# Designing a minibinder for nucleoside diphosphate kinase

Target, nucleoside diphosphate kinase: MYEYSLVIIKPDGVQRRLIGEVLQRFERSGFKIHAMRLLIPSRELVEEHYAEHKEKPFFNDVCGYLSGGPCLAFILGGHGAIARIRKMVGATTPCDAEPGTIRGDFAHIPKGDYMIYNIIHASANSEDAARECKLWFGDEVWEYDMPDDVFHGNA

Starting binder: SRRARLERRRAELQLQIINIKAALIELDEIRRNGDGISPEKLDEMEAEQENQKAQFQRQLAEVERELAS

Modelled complex:
Amino acid sequence: MYEYSLVIIKPDGVQRRLIGEVLQRFERSGFKIHAMRLLIPSRELVEEHYAEHKEKPFFNDVCGYLSGGPCLAFILGGHGAIARIRKMVGATTPCDAEPGTIRGDFAHIPKGDYMIYNIIHASANSEDAARECKLWFGDEVWEYDMPDDVFHGNA
Amino acid sequence: SRRARLERRRAELQLQIINIKAALIELDEIRRNGDGISPEKLDEMEAEQENQKAQFQRQLAEVERELAS
């Protein structure tokens, strides 16, 4: 089933110059880019993105972070995209992220016991993906053919 | 300089604390979705993240004390 997922490279990922590395991994895996924008998200946009978590004590801090620096938001499409993208992103916690995933490769500590983690957001399921894609891009989602669609089951 | 190193360490600790807070949001989403992870494993992962957050918060407080001296 062809699926769409919202992916966000967060401010720490953008400011560490990881955009190219992340995009390359997704393109090499056969995902199609259906929308893309570099932005500093408004607080209102980020609060709506995290609206289901508004009761959490850390809600304001997380919203302040995501709206406080540059993000690259984009929509990836592909067969089984939601689950496949989350596997490529890697485990949520730093100690569980496997080598070869985005978090496993780039969220590790250069020295000391701190981690630069959570470089990237990816939609958790189809319902979240539909809501998040609409929230961040509205109707500005592009459909187009790629020559290799037949090889990835997207034809 | 020593002050520049402390300021970098403060910024690194602040970022780690924010990343842990973001990871706690993702664990809540996993719990809601039932991604095949048991509630007991999720509780363990959340406790581990809370413990790591507390450790970074203590380190941050120490760096802030050194910057204020």
């Amino acid at each position: 089933m062809y699926e769409y997922s919202l992916v966000i490279i967060k401010p720490d990922g953008v400011q560490r110059r990881l955009i190219g590395e992340v995009l390359q991994r997704f393109e090499r895996s056969g995902f199609k880019i259906h929308a893309m924008r570099l932005l500093i998200p408004s607080r209102e946009l980020v609060e709506e993105h995290y609206a289901e978590h508004k009761e959490k004590p850390f809600f304001n801090d997380v919203c302040g972070y995501l709206s406080g620096g540059p993000c690259l938001a984009f929509i990836l499409g592909g067969h089984g995209a939601i689950a496949r993208i989350r596997k490529m992103v890697g485990a949520t916690t730093p100690c569980d992220a496997e080598p070869g995933t985005i978090r496993g490769d780039f969220a590790h500590i250069p020295k000391g016991d701190y981690m630069i983690y959570n470089i990237i957001h990816a939609s958790a399921n189809s319902e979240d993906a539909a809501r998040e894609c609409k929230l961040w891009f509205g109707d500005e989602v592009w459909e187009y053919d790629m020559p290799d669609d037949v090889f990835h089951g997207n034809a | 300089s020593r002050r520049a190193r402390l300021e970098r360490r403060r910024a690194e600790l602040q970022l780690q604390i924010i990343n842990i807070k973001a990871a706690l949001i993702e664990l809540d989403e996993i719990r809601r979705n039932g991604d095949g992870i048991s509630p007991e494993k999720l509780d363990e992962m959340e406790a581990e993240q809370e413990n790591q957050k507390a450790q970074f918060q203590r380190q941050l407080a120490e760096v802030e004390r050194e910057l204020a001296s």

Every structure and binding outcome here is computed, and none comes from an experiment.

## Round 1

Binder Leu27, on helix 1, only grazes target Thr93. Would threonine in its place make the binder better?

Prediction: Probably not; binding looks unchanged. Thr27 brushes target Thr92 instead, and binder Glu26 loses its hydrogen bond to that residue. Position 27 seems peripheral. The starting design remains the parent sequence, the best so far and the basis for the next replacement.

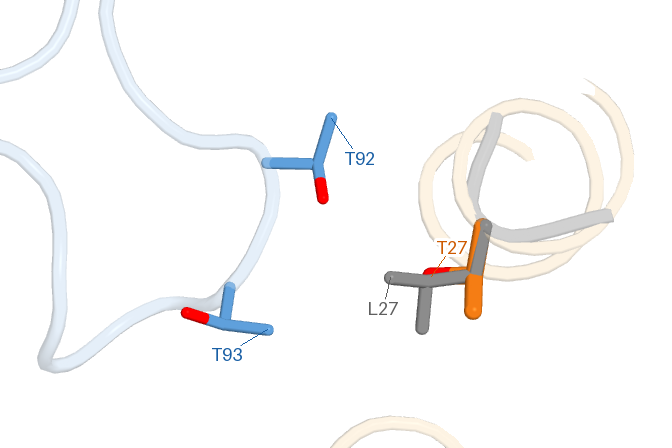
Threonine (orange) in place of binder Leu27 (gray), with target Thr92 and Thr93 (blue). Throughout, dashed lines are the polar contacts of just the one model drawn; a bond that most other predictions lack is treated as absent in the text.

## Round 2

Binder Leu24, on helix 1, rests against target Phe58. Compared with the parent sequence, does alanine in its place improve binding?

Prediction: No, modelled binding declines. The variant cannot be placed reliably on the target. Alanine is probably too short to cover the aromatic ring as leucine does, and Leu24 stays.

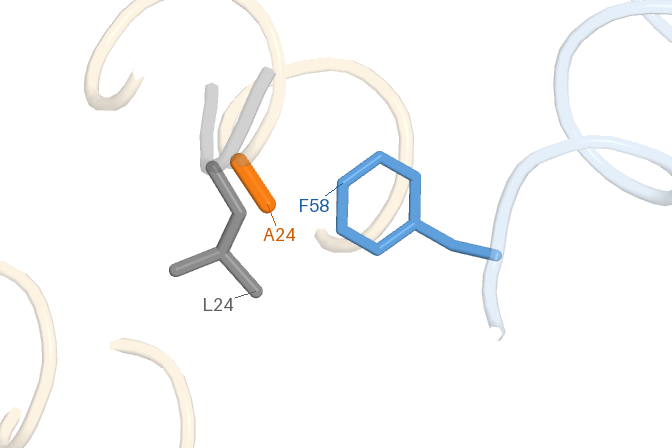
Alanine in place of binder Leu24, with target Phe58.

## Round 3

Binder Met45, on helix 2, lies against target Thr93. Is arginine in its place something I'd regret ordering?

Prediction: Not really; expected binding is about the same. Arg45 keeps the contact and forms a salt bridge with target Asp96. An exposed ion pair may barely repay the cost of shedding water. The parent sequence stands.

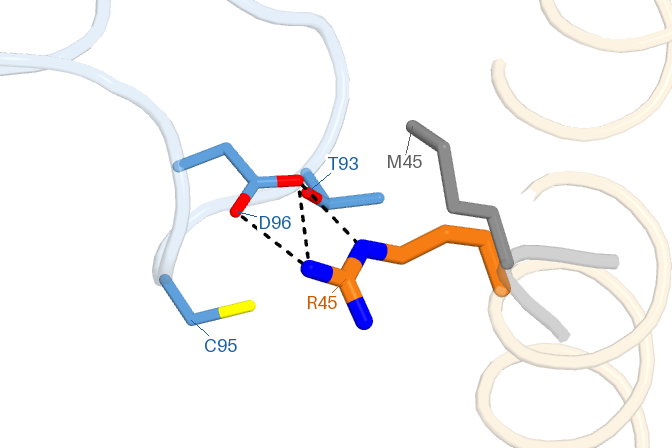
Arginine in place of binder Met45, with target Thr93, Cys95 and Asp96.

## Round 4

Would aspartate in place of binder Met45, the same neighbor of target Thr93, make the binder better?

Prediction: Probably, yes. Asp45 still meets Thr93 but sits near the like charge of target Asp96, while binder Lys41 gains a salt bridge to Asp96. That pairing may outweigh the repulsion, though arginine's bridge to the same residue brought no gain, so the explanation is incomplete. Asp45 joins the parent sequence.

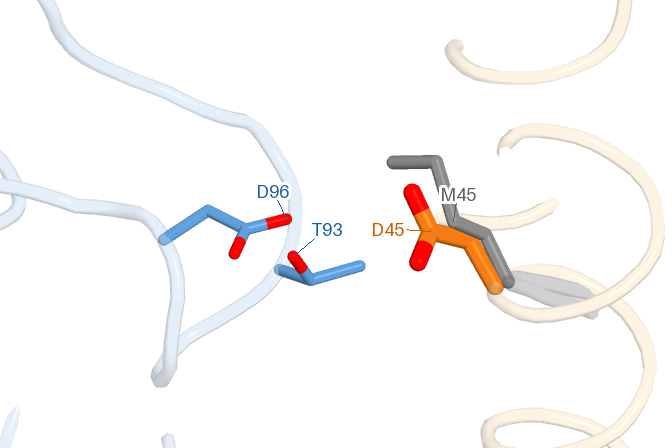
Aspartate in place of binder Met45, with target Thr93 and Asp96.

## Round 5

Binder Asn33, on helix 1, hydrogen-bonds to target Asn125 and the backbone of Ala124. Does glutamine in its place improve on the parent sequence?

Prediction: No, computed binding weakens. Gln33 keeps the bond to Asn125 but loses the backbone bond. Its extra methylene probably pushes the amide out of position to serve both partners. Asn33 stays.

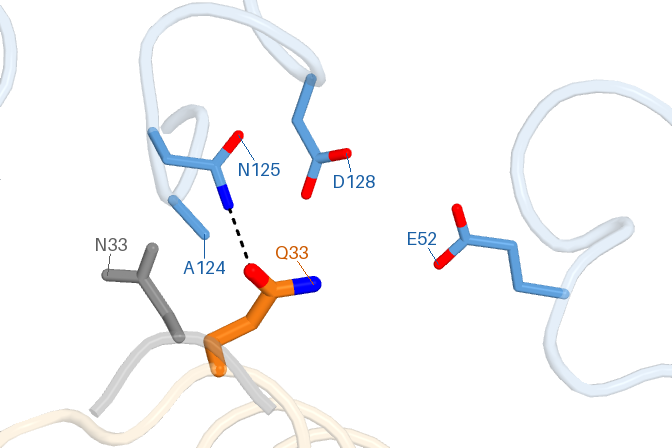
Glutamine in place of binder Asn33, with target Glu52, Ala124, Asn125 and Asp128.

## Round 6

Binder Arg32, on helix 1, leans on target Glu52 and forms salt bridges with it and target Asp128. Would I regret ordering lysine in its place?

Prediction: Probably; binding is expected to get worse. Lys32 retains only the bridge to Glu52. A single amine seems unable to span both acids as arginine's broad guanidinium group does. Arg32 stays.

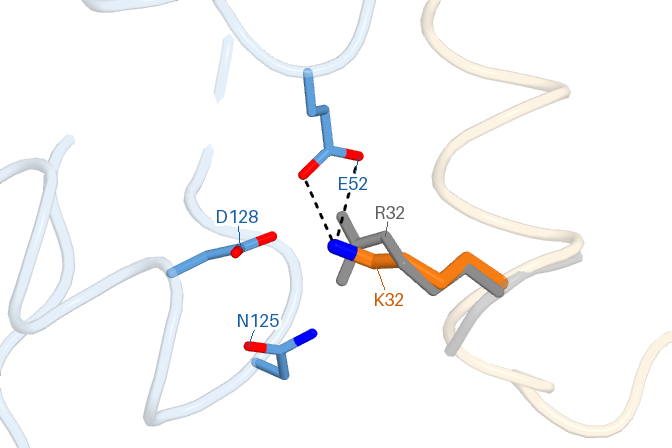
Lysine in place of binder Arg32, with target Glu52, Asn125 and Asp128.

## Round 7

Binder Gln52, on helix 2, contacts target Tyr114. Would leucine in its place make a better binder?

Prediction: Probably not; it looks much the same. Leu52 meets the same tyrosine, suggesting that extra hydrophobicity alone buys little here. The replacement is not carried forward.

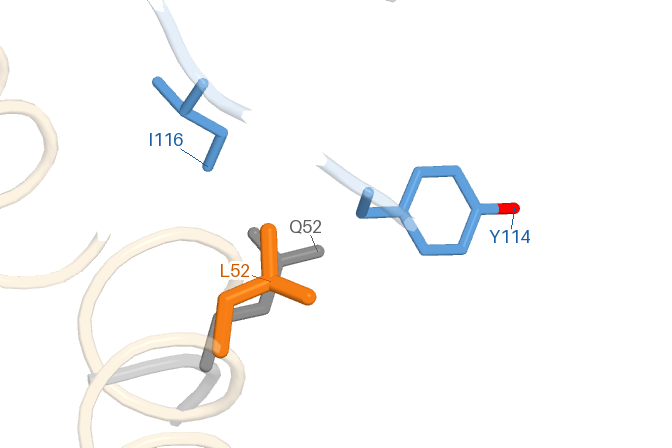
Leucine in place of binder Gln52, with target Tyr114 and Ile116.

## Round 8

Binder Asp45 sits against target Thr93, close to Asp96. Does the version with glutamate in its place bind better than the parent sequence?

Prediction: No, predicted binding falls. Glu45 hardly reaches Thr93, and binder Gln16 and Leu27 lose contact with target Ile116 and Thr92, respectively. The charge is unchanged, so aspartate's advantage probably depends on its compact shape. Asp45 stays.

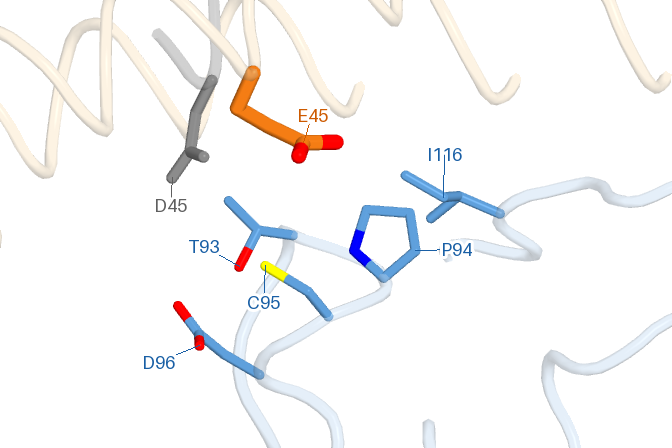
Glutamate in place of binder Asp45, with target Thr93, Pro94, Cys95, Asp96 and Ile116.

## Round 9

Binder Glu26, on helix 1, touches and hydrogen-bonds to target Thr92 and forms a salt bridge with target Arg103. Is alanine in its place an order I'd regret?

Prediction: Probably; modelled binding gets far worse. No dependable bound arrangement emerges. A methyl group supplies neither polar interaction, which suggests that the carboxylate anchors the helix. Glu26 stays.

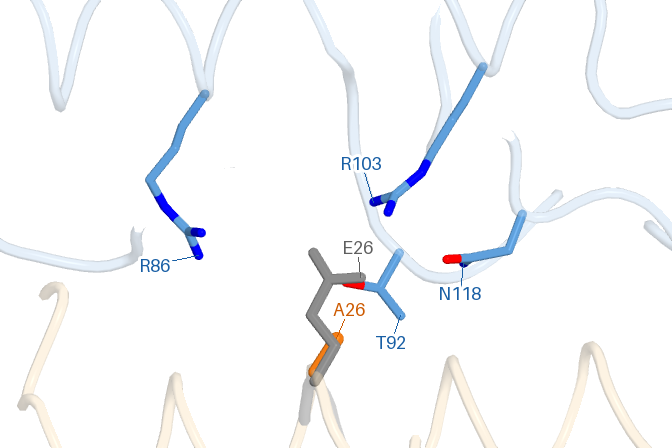
Alanine in place of binder Glu26, overlaid on the parent sequence's pose, with target Arg86, Thr92, Arg103 and Asn118.

## Round 10

Binder Ile25, on helix 1, nestles among target Tyr50, His53, Phe58 and Val62. Would glutamine in its place make the binder better?

Prediction: Probably not; it looks far worse. The variant's position on the target is uncertain. This largely nonpolar pocket probably cannot replace the hydrogen bonds an amide makes with water. Ile25 stays.

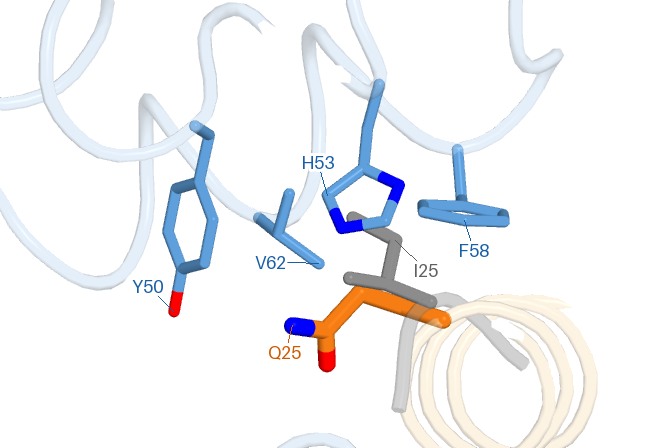
Glutamine in place of binder Ile25, with target Tyr50, His53, Phe58 and Val62.

## Round 11

Binder Glu48, on helix 2, just skims target Cys95. Relative to the parent sequence, does tyrosine in its place improve binding?

Prediction: No, computed binding is on a par. Tyr48 reaches target Tyr114, and binder Lys21 settles against target Asp61. However, binder Leu15, Gln16 and Asp45 lose their respective packing against target Tyr117, Ile116 and Thr93. Gains and losses may cancel, and Glu48 stays.

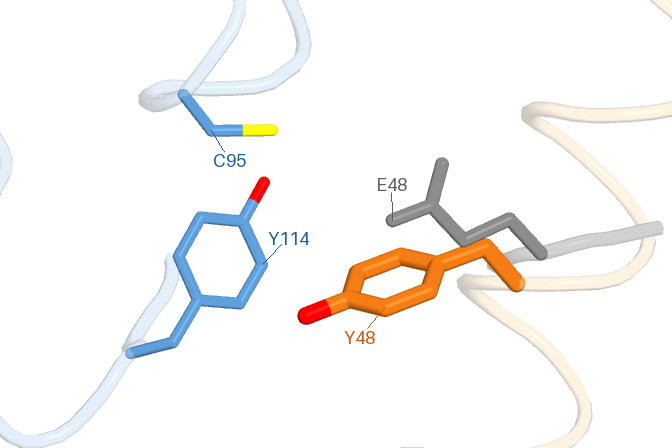
Tyrosine in place of binder Glu48, with target Cys95 and Tyr114.

## Round 12

Binder Ala22, on helix 1, makes only glancing contact with target Lys10, Val62 and Asn118. Would I regret ordering leucine in its place?

Prediction: No, predicted binding improves greatly. Leu22 fits against target Val62, Tyr65, Leu66 and Asn118, probably filling a mostly hydrophobic hollow that alanine leaves empty. Binder Ile20 takes over from Gln16 against target Ile116, and binder Gln49 meets target Thr93. Leu22 joins Asp45 in the parent sequence.

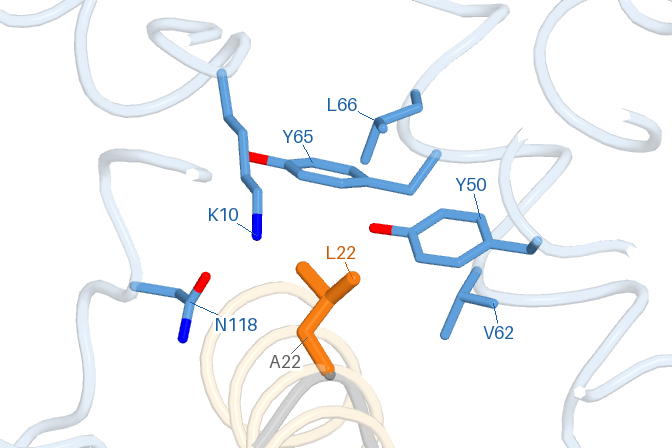
Leucine in place of binder Ala22, with target Lys10, Tyr50, Val62, Tyr65, Leu66 and Asn118.

## Round 13

Binder Ile25 still contacts target Tyr50, His53, Phe58 and Val62. Would alanine in its place make the binder better?

Prediction: Probably not; it looks worse. Ala25 reaches only His53 and Phe58. Binder Asn19 also loses its hold on target Asn118, and binder Leu22 on target Leu66. An underfilled pocket seems to loosen neighboring turns of the helix. Ile25 stays.

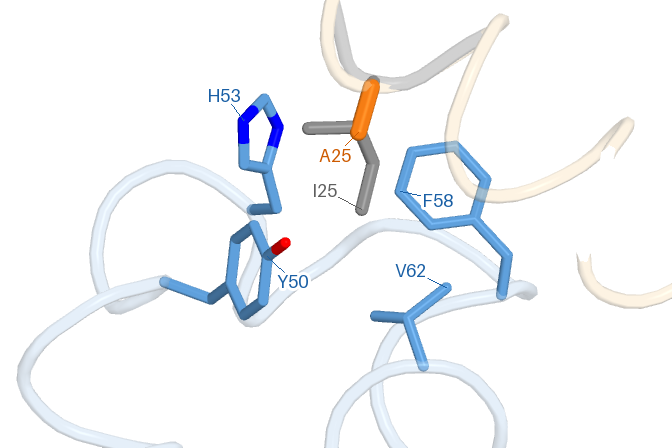
Alanine in place of binder Ile25, with target Tyr50, His53, Phe58 and Val62.

## Round 14

In that same pocket, does tyrosine in place of binder Ile25 improve binding over the parent sequence?

Prediction: No, modelled binding drops sharply. No convincing docked structure results, plausibly because the rigid ring and its hydroxyl do not fit. Taken with glutamine and alanine, this suggests a pocket selective for both size and nonpolar character. Ile25 is kept.

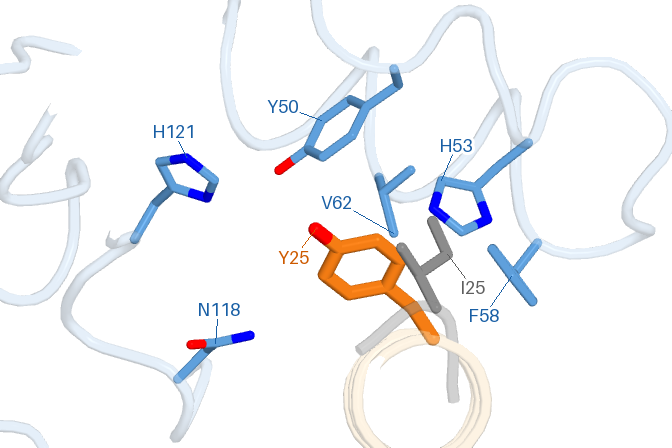
Tyrosine in place of binder Ile25, with target Tyr50, His53, Phe58, Val62, Asn118 and His121.

## Round 15

Binder Asn33 now rests on target Asn125 while hydrogen-bonding to it and to the Ala124 backbone. Is serine in its place something I'd regret ordering?

Prediction: Probably; expected binding gets worse. Ser33 makes neither bond and scarcely meets Asn125. Binder Ile20 and Leu22 also slip off target Ile116 and Leu66, respectively. Serine appears too short where glutamine appears too long, and Asn33 stays.

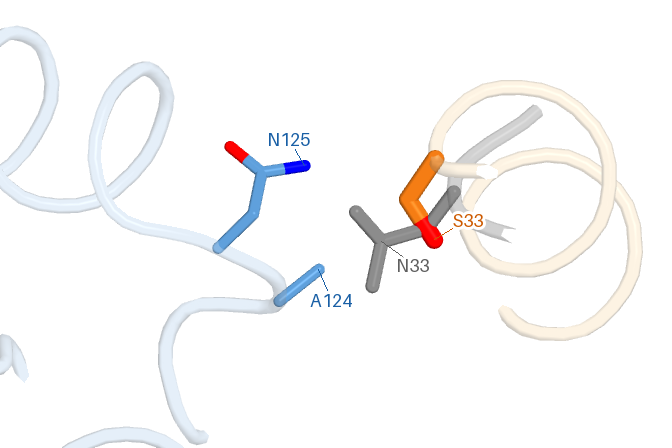
Serine in place of binder Asn33, with target Ala124 and Asn125.

## Round 16

Binder Asn19, on helix 1, lies along target Ile116, Tyr117 and Asn118, hydrogen-bonding to the backbones of Ile116 and Asn118. Would threonine in its place make the binder better?

Prediction: Probably not; it looks unchanged. Thr19 preserves everything except the bond to Asn118, which therefore seems dispensable. The parent sequence keeps Asn19.

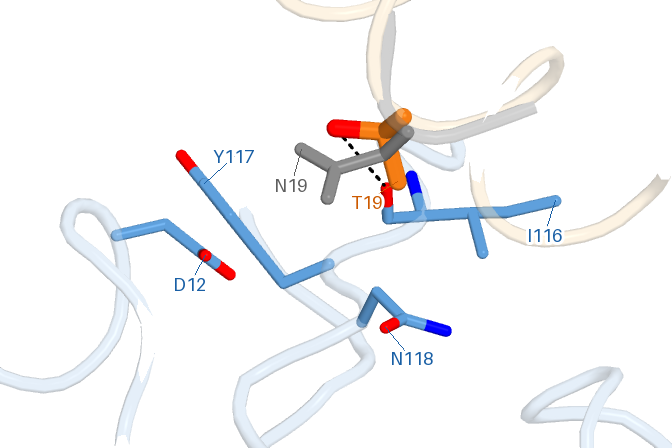
Threonine in place of binder Asn19, with target Asp12, Ile116, Tyr117 and Asn118.

## Round 17

Binder Gln49, on helix 2, touches target Thr93. Does the version with tryptophan in its place bind better than the parent sequence?

Prediction: No, predicted binding is comparable. Trp49 spreads across target Thr93, Pro94 and Ile116, but binder Leu15 parts from target Tyr117, and binder Asn19 from target Asn118. The added surface may be offset by poorer seating of helix 1. Gln49 stays.

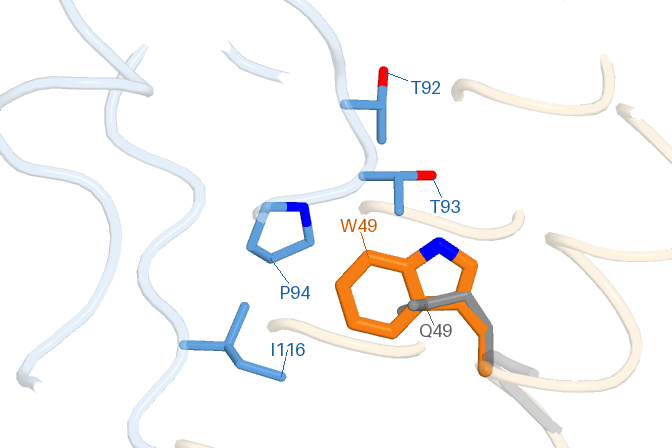
Tryptophan in place of binder Gln49, with target Thr92, Thr93, Pro94 and Ile116.

## Round 18

Binder Gln16, on helix 1, rests against target Met115. Would I regret ordering asparagine in its place?

Prediction: No, computed binding improves. Asn16 keeps that contact and hydrogen-bonds to the target backbone at Tyr114 and Ile116, while binder Gln52 and Phe56 close in on Ile116. The shorter amide probably aligns better with this loop, outweighing the loss of binder Asn19's bond to target Asn118 and binder Asp28's packing against target His53. Asn16 is carried forward.

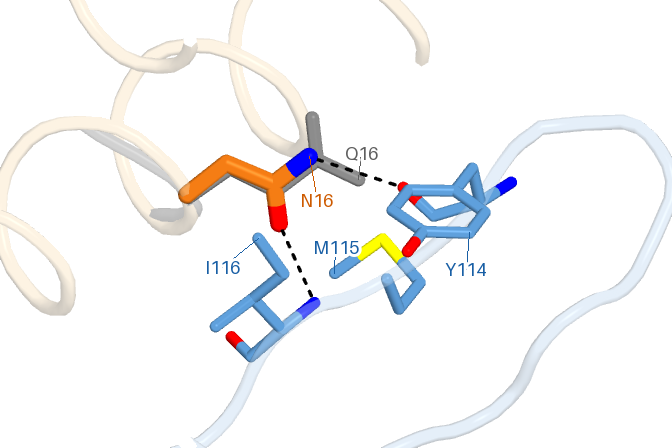
Asparagine in place of binder Gln16, with target Tyr114, Met115 and Ile116.

## What the predictions favor

The best design overall has asparagine in place of Gln16, leucine in place of Ala22 and aspartate in place of Met45, and is predicted to bind far better than the start.

Its sequence: SRRARLERRRAELQLNIINIKLALIELDEIRRNGDGISPEKLDEDEAEQENQKAQFQRQLAEVERELAS

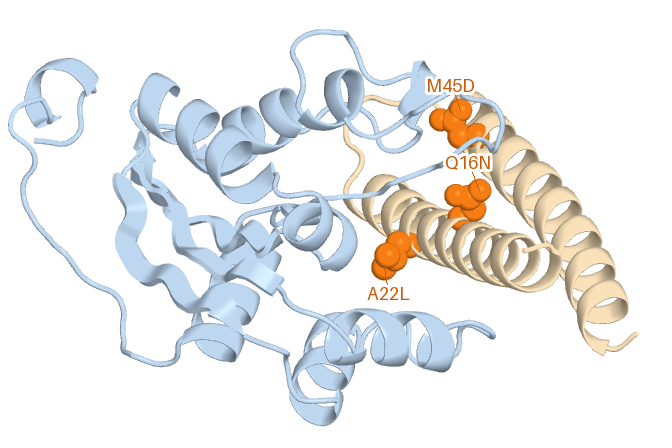
The whole final complex, with the target pale blue, the binder pale orange and side chains that differ from the start as orange spheres.

The predictions favor an interface carried mainly by binder helix 1, centered on medium-sized aliphatic side chains. Leu22 fills the space by target Val62, Tyr65 and Leu66, binder Leu24 covers target Phe58, and binder Ile25 occupies the neighboring pocket.

Around that center, they favor polar groups with the proper reach. Binder Glu26 pairs with target Thr92 and Arg103, and binder Arg32 spans target Glu52 and Asp128. Asparagines at binder positions 16 and 33 bond to the backbone of target loops. On helix 2, aspartate fares best of the residues tried at 45, while the replacements tried at binder positions 19, 27, 48, 49 and 52 make little difference.

The predictions argue against trimming binder Leu24, Ile25 or Glu26 to alanine, putting a polar or bulky residue at 25, or shortening Asn33 to serine. They also disfavor some seemingly conservative choices: lysine at 32, glutamine at 16 or 33, and glutamate at 45.